Mutations in a nanobody directed at ribosomal RNA large subunit methyltransferase E

The nanobody covered a largely helical surface of ribosomal RNA large subunit methyltransferase E. Alanines and larger hydrophobic residues lay along this surface, with acidic side chains and several loops beside them.

Target sequence: MKRSKSSRRWLDEHVNDPFVKRAQKDGLRSRSSYKLIELNEKDKLIRPGMLVMDLGSAPGGWSQVAGGIVGEKGRVLATDILPMGGLDNVDFVQGDFTEDAVFQQILDMLDGRQPDLIVSDIAPNISGVAAADQAASMYLVELTLDMVRQVLKPGGNYVVKVFQGEGSDEFLKDVRSSFEKVVIRKPEASRPRSREVYLVAKGFKG

Starting nanobody sequence: QVQLQESGGGLVQAGGSLRLSCAASGSNFRYLMVGWYRQAPGKQREFVAISYLGRIVYAGSVKGRFTISRDNAKNTVYLQMNSLEPEDTAVYYCNVQPGTLEYWGQGTQVTVSA

This is the structural model for those sequences.
């Protein structure tokens, strides 16, 4: 599908997106929920009782899906600079997790536990300048890998949205050095013209 | 809250050099994405250079002539501008991004005479 050349094209594409309409009908917070549902069906990422961390979680589409699967005996710890409405089985920390105070708050909530899985569908605000937007997106995913190295359980898994472009090949090499297996997925719910892919990394080496 | 102060702008002849500095206060500087943008009269603000987590990206128009660098101990980012051309005339802005937040400096004027 080709992108419109006007600002109204973005709005029209979002409002008329069949996954947006489906998410509204299904009571899901975001069309991005279907990306995690698809990845989980393929890669078996989330099980009842797991501790899952959702980085860049607002408005909560991925946290909603994960919270429903991990159940009352599991937990999702979600964080975002943006506010997020409450969800069952989800604890939320609002703030920038690279700031010491916010990071300590996250550690306190983990209470000595290590996540079994870290997921992130984080993306920058789009400026419209392709090189700057690519740099901003890679900056955010590098921050998520830094969190992975600090808190992820050895043997744990990591799922992250990456926009293919400058910096992404180097990032993939870094992820492969830290995990036993990394595959690249393009969910059907992703827009076909988007360069977004998802890395599914299994078996954190610690 | 991040506060930014640019310096080092001025008037220079074509072919000359200038070094811009931007001192940042507040946040954990090594985690910030930092960059330089510029805006010429009547034009849109454009990307010049970005540095984040050991990586650097340049706009094509300045690659090979401009160098971004940072000193994490001084919370300062620099833009070394060599081989300046009249087309480089603009207000240069420092930009920092802690996560998805964005802060801008007030800008410093660079004028390149023919």
């Amino acid at each position: 599908m080709k992108r419109s050349k006007s600002s109204r094209r973005w709005l029209d594409e979002h409002v008329n997106d069949p996954f947006v309409k489906r998410a509204q009908k299904d009571g899901l917070r975001s069309r991005s929920s279907y990306k995690l549902i698809e990845l989980n069906e393929k890669d078996k990422l989330i099980r009842p009782g797991m501790l899952v961390m959702d980085l860049g979680s607002a408005p909560g589409g991925w946290s909603q899906v994960a919270g429903g699967i991990v159940g009352e005996k599991g937990r999702v710890l979600a964080t975002d600079i943006l506010p997020m409405g409450g969800l069952d089985n989800v604890d939320f920390v609002q703030g920038d997790f690279t700031e010491d105070a916010v990071f300590q708050q996250i550690l306190d909530m983990l209470d000595g536990r290590q996540p079994d899985l870290i997921v992130s569908d984080i993306a920058p605000n789009i400026s419209g300048v392709a090189a700057a937007d690519q740099a901003a997106s890679m900056y955010l995913v590098e921050l998520t890998l830094d969190m992975v190295r600090q808190v992820l359980k050895p043997g744990g898994n990591y799922v992250v949205k990456v926009f293919q472009g400058e910096g992404s090949d180097e990032f993939l090499k870094d992820v492969r050095s830290s995990f036993e297996k990394v595959v690249i997925r393009k969910p059907e719910a992703s827009r076909p013209r988007s360069r977004e892919v998802y890395l599914v990394a299994k078996g954190f080496k610690g | 809250q991040v506060q930014l102060q640019e310096s080092g702008g001025g008037l220079v002849q074509a072919g000359g050099s200038l070094r811009l500095s931007c001192a940042a206060s507040g946040s954990n500087f090594r985690y910030l994405m930092v960059g330089w943008y510029r805006q010429a009269p009547g034009k849109q603000r454009e990307f010049v250079a970005i540095s984040y987590l050991g990586r650097i990206v340049y706009a094509g128009s300045v690659k090979g002539r401009f160098t971004i660098s940072r000193d994490n101990a001084k919370n300062t980012v620099y833009l070394q501008m060599n081989s300046l051309e009249p087309e480089d005339t603009a207000v240069y802005y420092c930009n920092v991004q802690p996560g998805t937040l964005e802060y801008w400096g007030q800008g410093t004027q660079v004028t390149v005479s023919a």

Residues are numbered sequentially along each chain, without an antibody numbering scheme. All structures and binding outcomes were computed, and none was tested by experiment.

At the start, the binder's CDR1 and CDR3 contacted target Tyr139 and its surroundings, CDR2 extended from there towards Glu142, Glu166 and Glu170, and framework Phe47 rested on Val129, Ala131 and Ala132. Each design was made from, and compared with, the best so far, called the reference. Mutations are always in the binder.

1. Introducing Tyr52His gave far looser predicted binding. In CDR2, the tyrosine had rested against target Ala135, Met138 and Tyr139. The histidine could not be placed reliably, so its contacts were unknown, but a smaller, more polar ring may have covered this hydrophobic patch poorly. The starting design remained the reference.

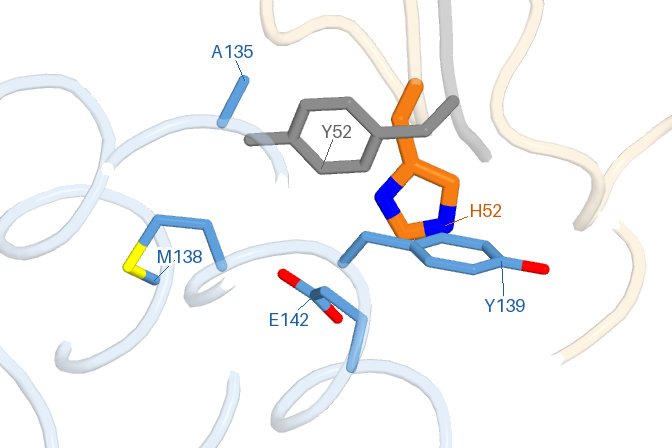
Tyr52His beside target Ala135, Met138, Tyr139 and Glu142, with the old side chain gray, the new one orange and target residues blue. Each close-up shows one of several predicted models, with close polar atoms joined by dashes; a bond that most other predictions lack is treated as absent in the text.

2. With Tyr52Asp included, the binder was predicted to fall far short of the reference, and the mutation was dropped. Again the modelled arrangement was too uncertain to interpret. Aspartate removed the ring and would have brought a negative charge near target Glu142, either of which could have been costly.

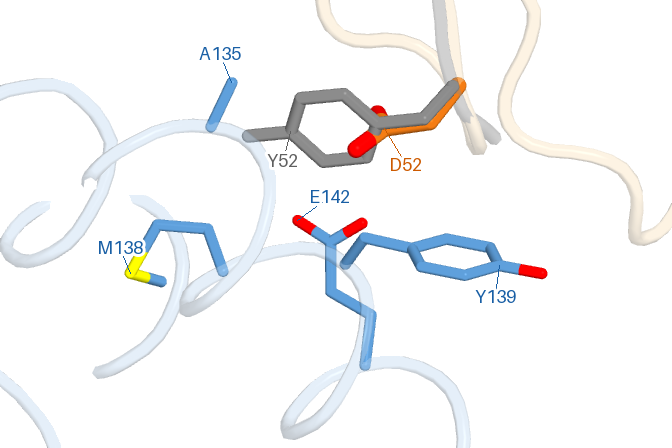
Tyr52Asp with target Ala135, Met138, Tyr139 and Glu142.

3. In the Leu53Phe variant, the predicted hold on the target was stronger. This CDR2 position lay against target Tyr139, Glu142 and Leu143 both before and after, so the broader aromatic ring probably covered the same surface more fully. Binder Asn28 also gained a hydrogen bond to target Asp100. This design became the reference.

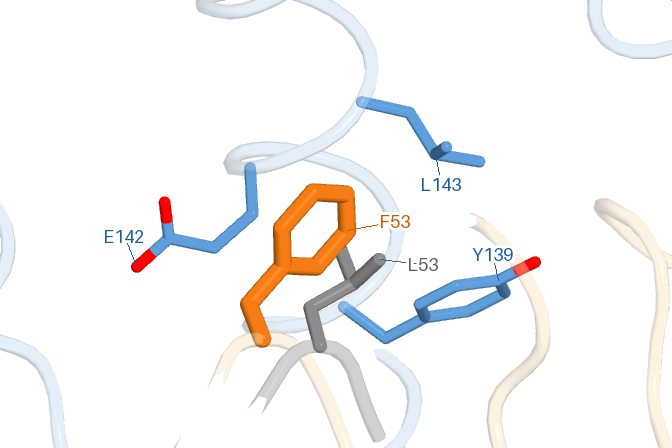
Leu53Phe with target Tyr139, Glu142 and Leu143.

4. For Val57His, the computed verdict was unfavorable. The CDR2 valine had only grazed target Ala131, Ala135 and Glu166, whereas histidine pressed against Ala135 and Glu166 and hydrogen-bonded to the latter. These closer contacts did not explain the decline, and valine was kept.

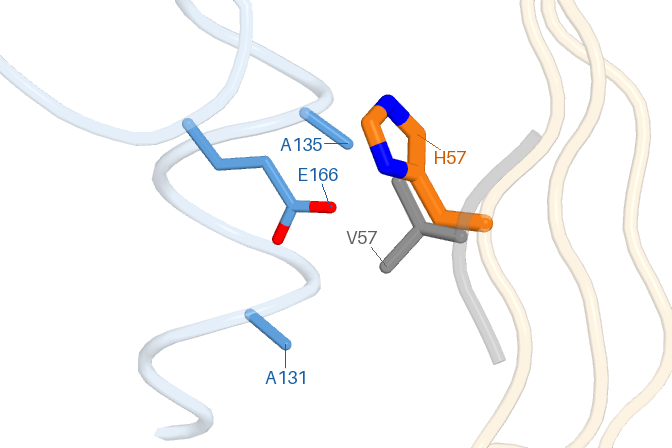
Val57His with target Ala131, Ala135 and Glu166.

5. For the Asn28His/Val57Asn variant, predicted binding deteriorated. In CDR1, His28 preserved the hydrogen bond to target Asp100 and added packing against it, while Asn57 remained as marginal to the interface as valine had been. The contacts showed no clear cause, and the loss could not be assigned to either mutation. Neither was carried forward.

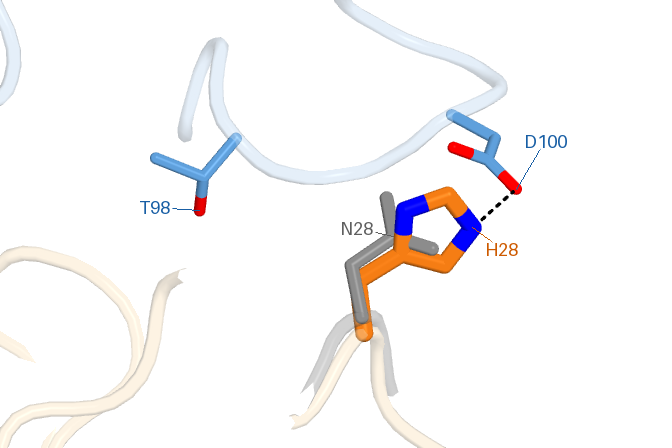
Asn28His with target Thr98 and Asp100.

6. With Tyr52Arg, modelled binding suffered greatly. Arginine formed salt bridges with target Glu142 and Glu166 and still lay against Met138 and Tyr139, but it lost the packing on Ala135. The bond from binder Asn28 to target Asp100 also disappeared. Together with the histidine and aspartate results, this suggested that the site needed a large aromatic surface, for which charge pairing was no substitute. Tyr52 was retained.

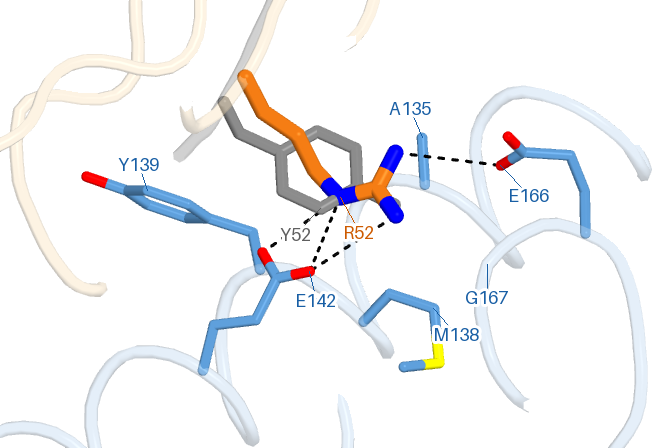
Tyr52Arg with target Ala135, Met138, Tyr139, Glu142, Glu166 and Gly167.

7. Introducing Tyr31Trp loosened predicted binding. The CDR1 tyrosine had contacted target Leu143 and Asp146 and hydrogen-bonded to Asp146. Tryptophan kept only the backbone hydrogen bond with target Tyr139, perhaps because its bulkier ring could not settle into the same space. The reference was unchanged.

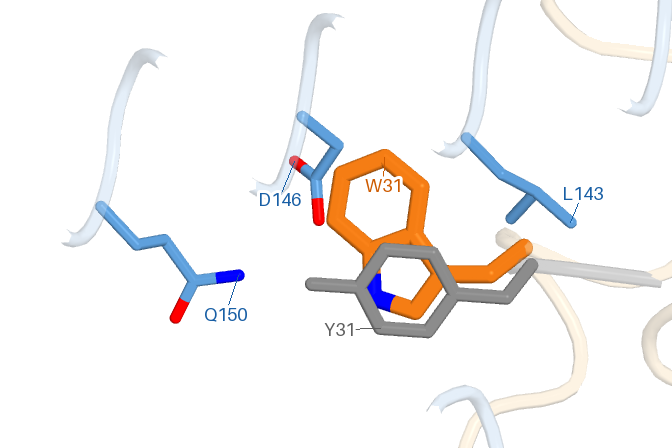
Tyr31Trp with target Leu143, Asp146 and Gln150.

8. With Met33Leu included, the binder was predicted to outbind the reference, and this design replaced it. Both side chains sat against target Ala136 and Tyr139 from CDR1, so no new partner accounted for the gain. The shorter, less flexible leucine may simply have matched this hydrophobic space better.

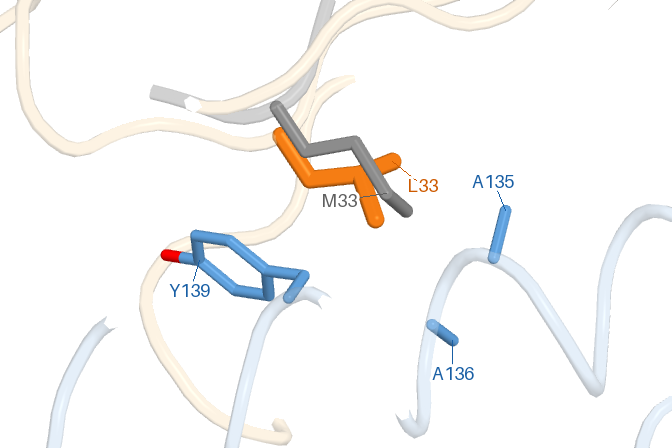
Met33Leu with target Ala135, Ala136 and Tyr139.

9. In the Gly99Leu variant, the computed hold on the target was stronger. This CDR3 glycine had offered only a backbone hydrogen bond with target Tyr139. Leucine kept that bond and reached target Ile81, Asp96, Phe97 and Leu143, apparently filling a vacant, mostly hydrophobic pocket. The gain came even though binder Asn28 lost its bond to target Asp100 and binder Tyr31 lost contact with target Asp146. This design became the reference.

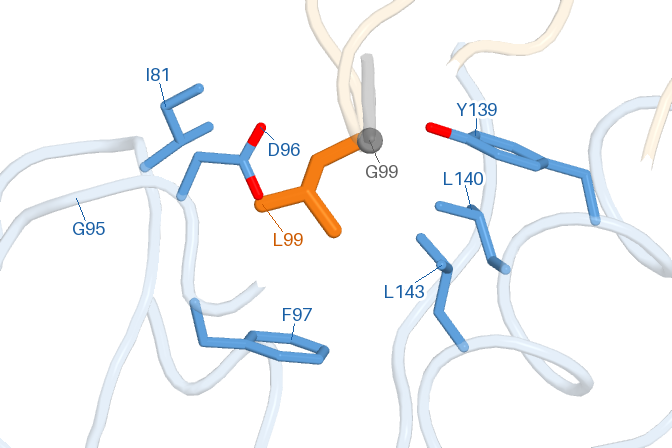
Gly99Leu with target Ile81, Gly95, Asp96, Phe97, Tyr139, Leu140 and Leu143.

10. For Tyr31Arg, the computed verdict was neutral. Arginine preserved the packing on target Thr98 and Leu143 and the backbone bond with Tyr139, while adding contact with Phe103 and a salt bridge to Asp146. Elsewhere, binder Arg30 also paired with Asp146, binder Asn28 regained target Asp100, and binder Tyr52 met target Glu142. These additions brought no net benefit, possibly because charged groups pay to shed water. Tyr31 stayed in the reference.

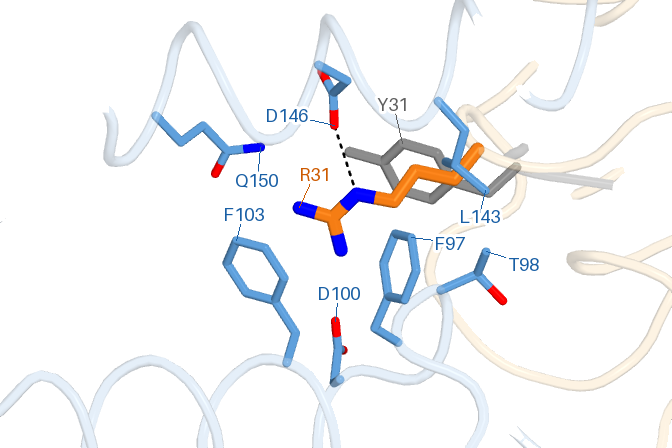
Tyr31Arg with target Phe97, Thr98, Asp100, Phe103, Leu143, Asp146 and Gln150.

11. For the Tyr31Gly variant, predicted binding deteriorated sharply. The backbone bond with target Tyr139 survived, but the packing on Thr98 and Leu143 vanished with the side chain, and binder Leu99 exchanged target Leu143 for Ile122. As with tryptophan, the backbone bond alone appeared insufficient, and glycine may also have made CDR1 more flexible. The mutation was discarded.

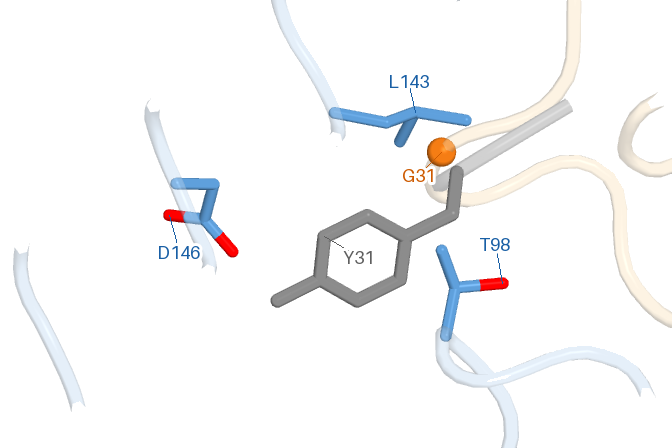
Tyr31Gly with target Thr98, Leu143 and Asp146.

12. With Leu33Trp, modelled binding suffered badly. Tryptophan added target Ala135 to the existing contacts with Ala136 and Tyr139, but binder Leu99 lost both its backbone bond with Tyr139 and its packing on Leu143. The large ring probably crowded the helix and displaced CDR3. Leu33 was kept.

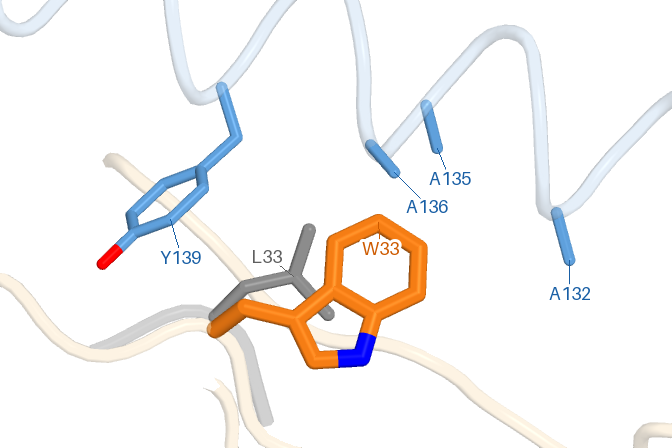
Leu33Trp with target Ala132, Ala135, Ala136 and Tyr139.

13. Introducing Leu33Ile gave far looser predicted binding, and it too was rejected. Isoleucine likewise touched target Ala135, Ala136 and Tyr139, while in CDR3 Leu99 parted from target Leu143 and Thr100 from target Leu140. Since isoleucine matches leucine in size but branches nearer the backbone, this position seemed sensitive to shape as well as volume.

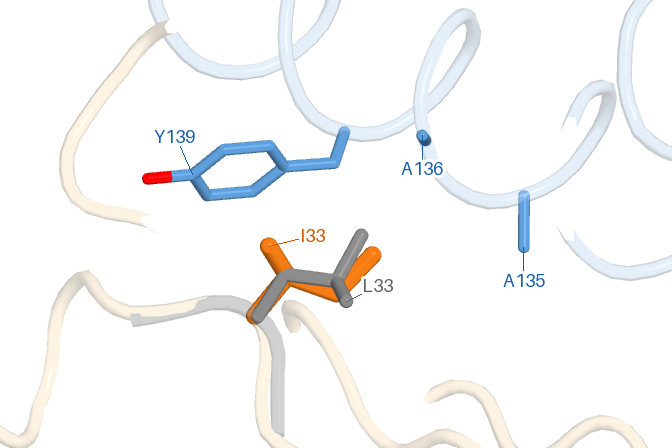
Leu33Ile with target Ala135, Ala136 and Tyr139.

14. With Gln97Met included, the binder was predicted to track the reference closely. The CDR3 methionine kept the backbone bond with target Tyr139 and added packing on Ala136, Tyr139 and Leu140. However, binder Leu99 lost target Leu143, and binder Thr100 lost its backbone hydrogen bond with target Asn125. Gains and losses may have cancelled, and Gln97 was retained.

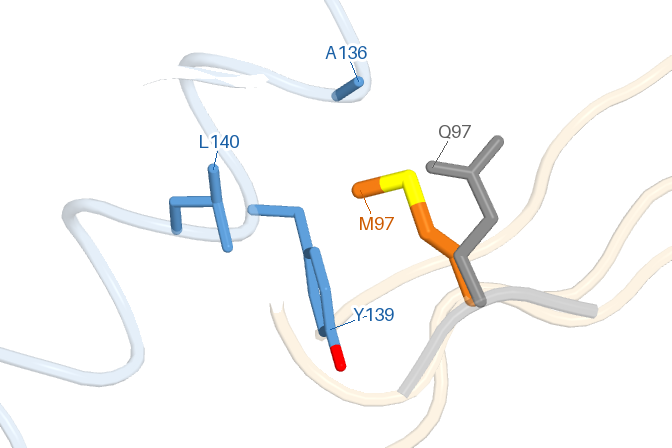
Gln97Met with target Ala136, Tyr139 and Leu140.

15. In the Tyr31Leu/Arg55His variant, the predicted hold on the target was stronger. Leu31 preserved the tyrosine's packing on target Thr98 and Leu143 and its backbone bond with Tyr139. In CDR2, His55 replaced a salt bridge to target Glu142 with a hydrogen bond and lay against Glu142 and Glu170. Binder Asn28, Arg30 and Tyr52 gained contacts with target Asp100, Asp146 and Glu142, respectively, although these had also appeared with Tyr31Arg without benefit. Neither mutation was tested alone, so the credit belonged to the pair, and both were adopted.

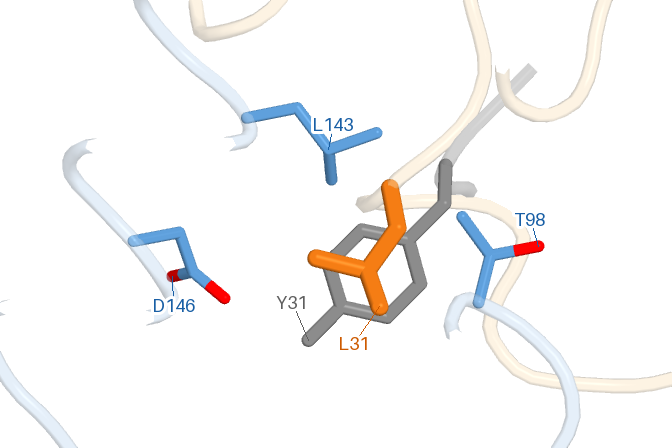
Tyr31Leu with target Thr98, Leu143 and Asp146.

This last design, Tyr31Leu/Met33Leu/Leu53Phe/Arg55His/Gly99Leu, was the best overall. Its interface was modelled with confidence, and its predicted binding was far better than that of the starting nanobody.

Final sequence: QVQLQESGGGLVQAGGSLRLSCAASGSNFRLLLVGWYRQAPGKQREFVAISYFGHIVYAGSVKGRFTISRDNAKNTVYLQMNSLEPEDTAVYYCNVQPLTLEYWGQGTQVTVSA

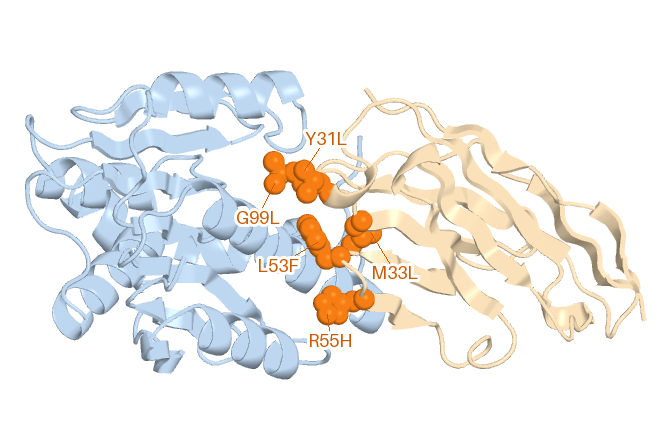
The final complex, with the target pale blue, the binder pale orange and the side chains that differ from the start shown as orange spheres.

Taken together, the predictions favored closely fitted hydrophobic side chains around target Tyr139, which also hydrogen-bonded with the binder's backbone at positions 31, 97 and 99. The preferred binder residues were tyrosine at 52 over target Ala135 and Met138, phenylalanine at 53 over Tyr139 and Leu143, leucine at 33 against Ala136, and leucine at 99 in the pocket by Ile81 and Phe97. Position 31 appeared to need a side chain able to rest on target Thr98 and Leu143. Tyrosine and arginine served about equally, and leucine was favored in combination with His55 beside the target's glutamates.

The predictions argued against histidine or charged residues at binder position 52, tryptophan or isoleucine at 33, tryptophan or glycine at 31, and histidine at 57. Extra salt bridges or hydrogen bonds to the acidic rim were no guarantee of improvement, and the models more often rewarded a better fit to the hydrophobic centre.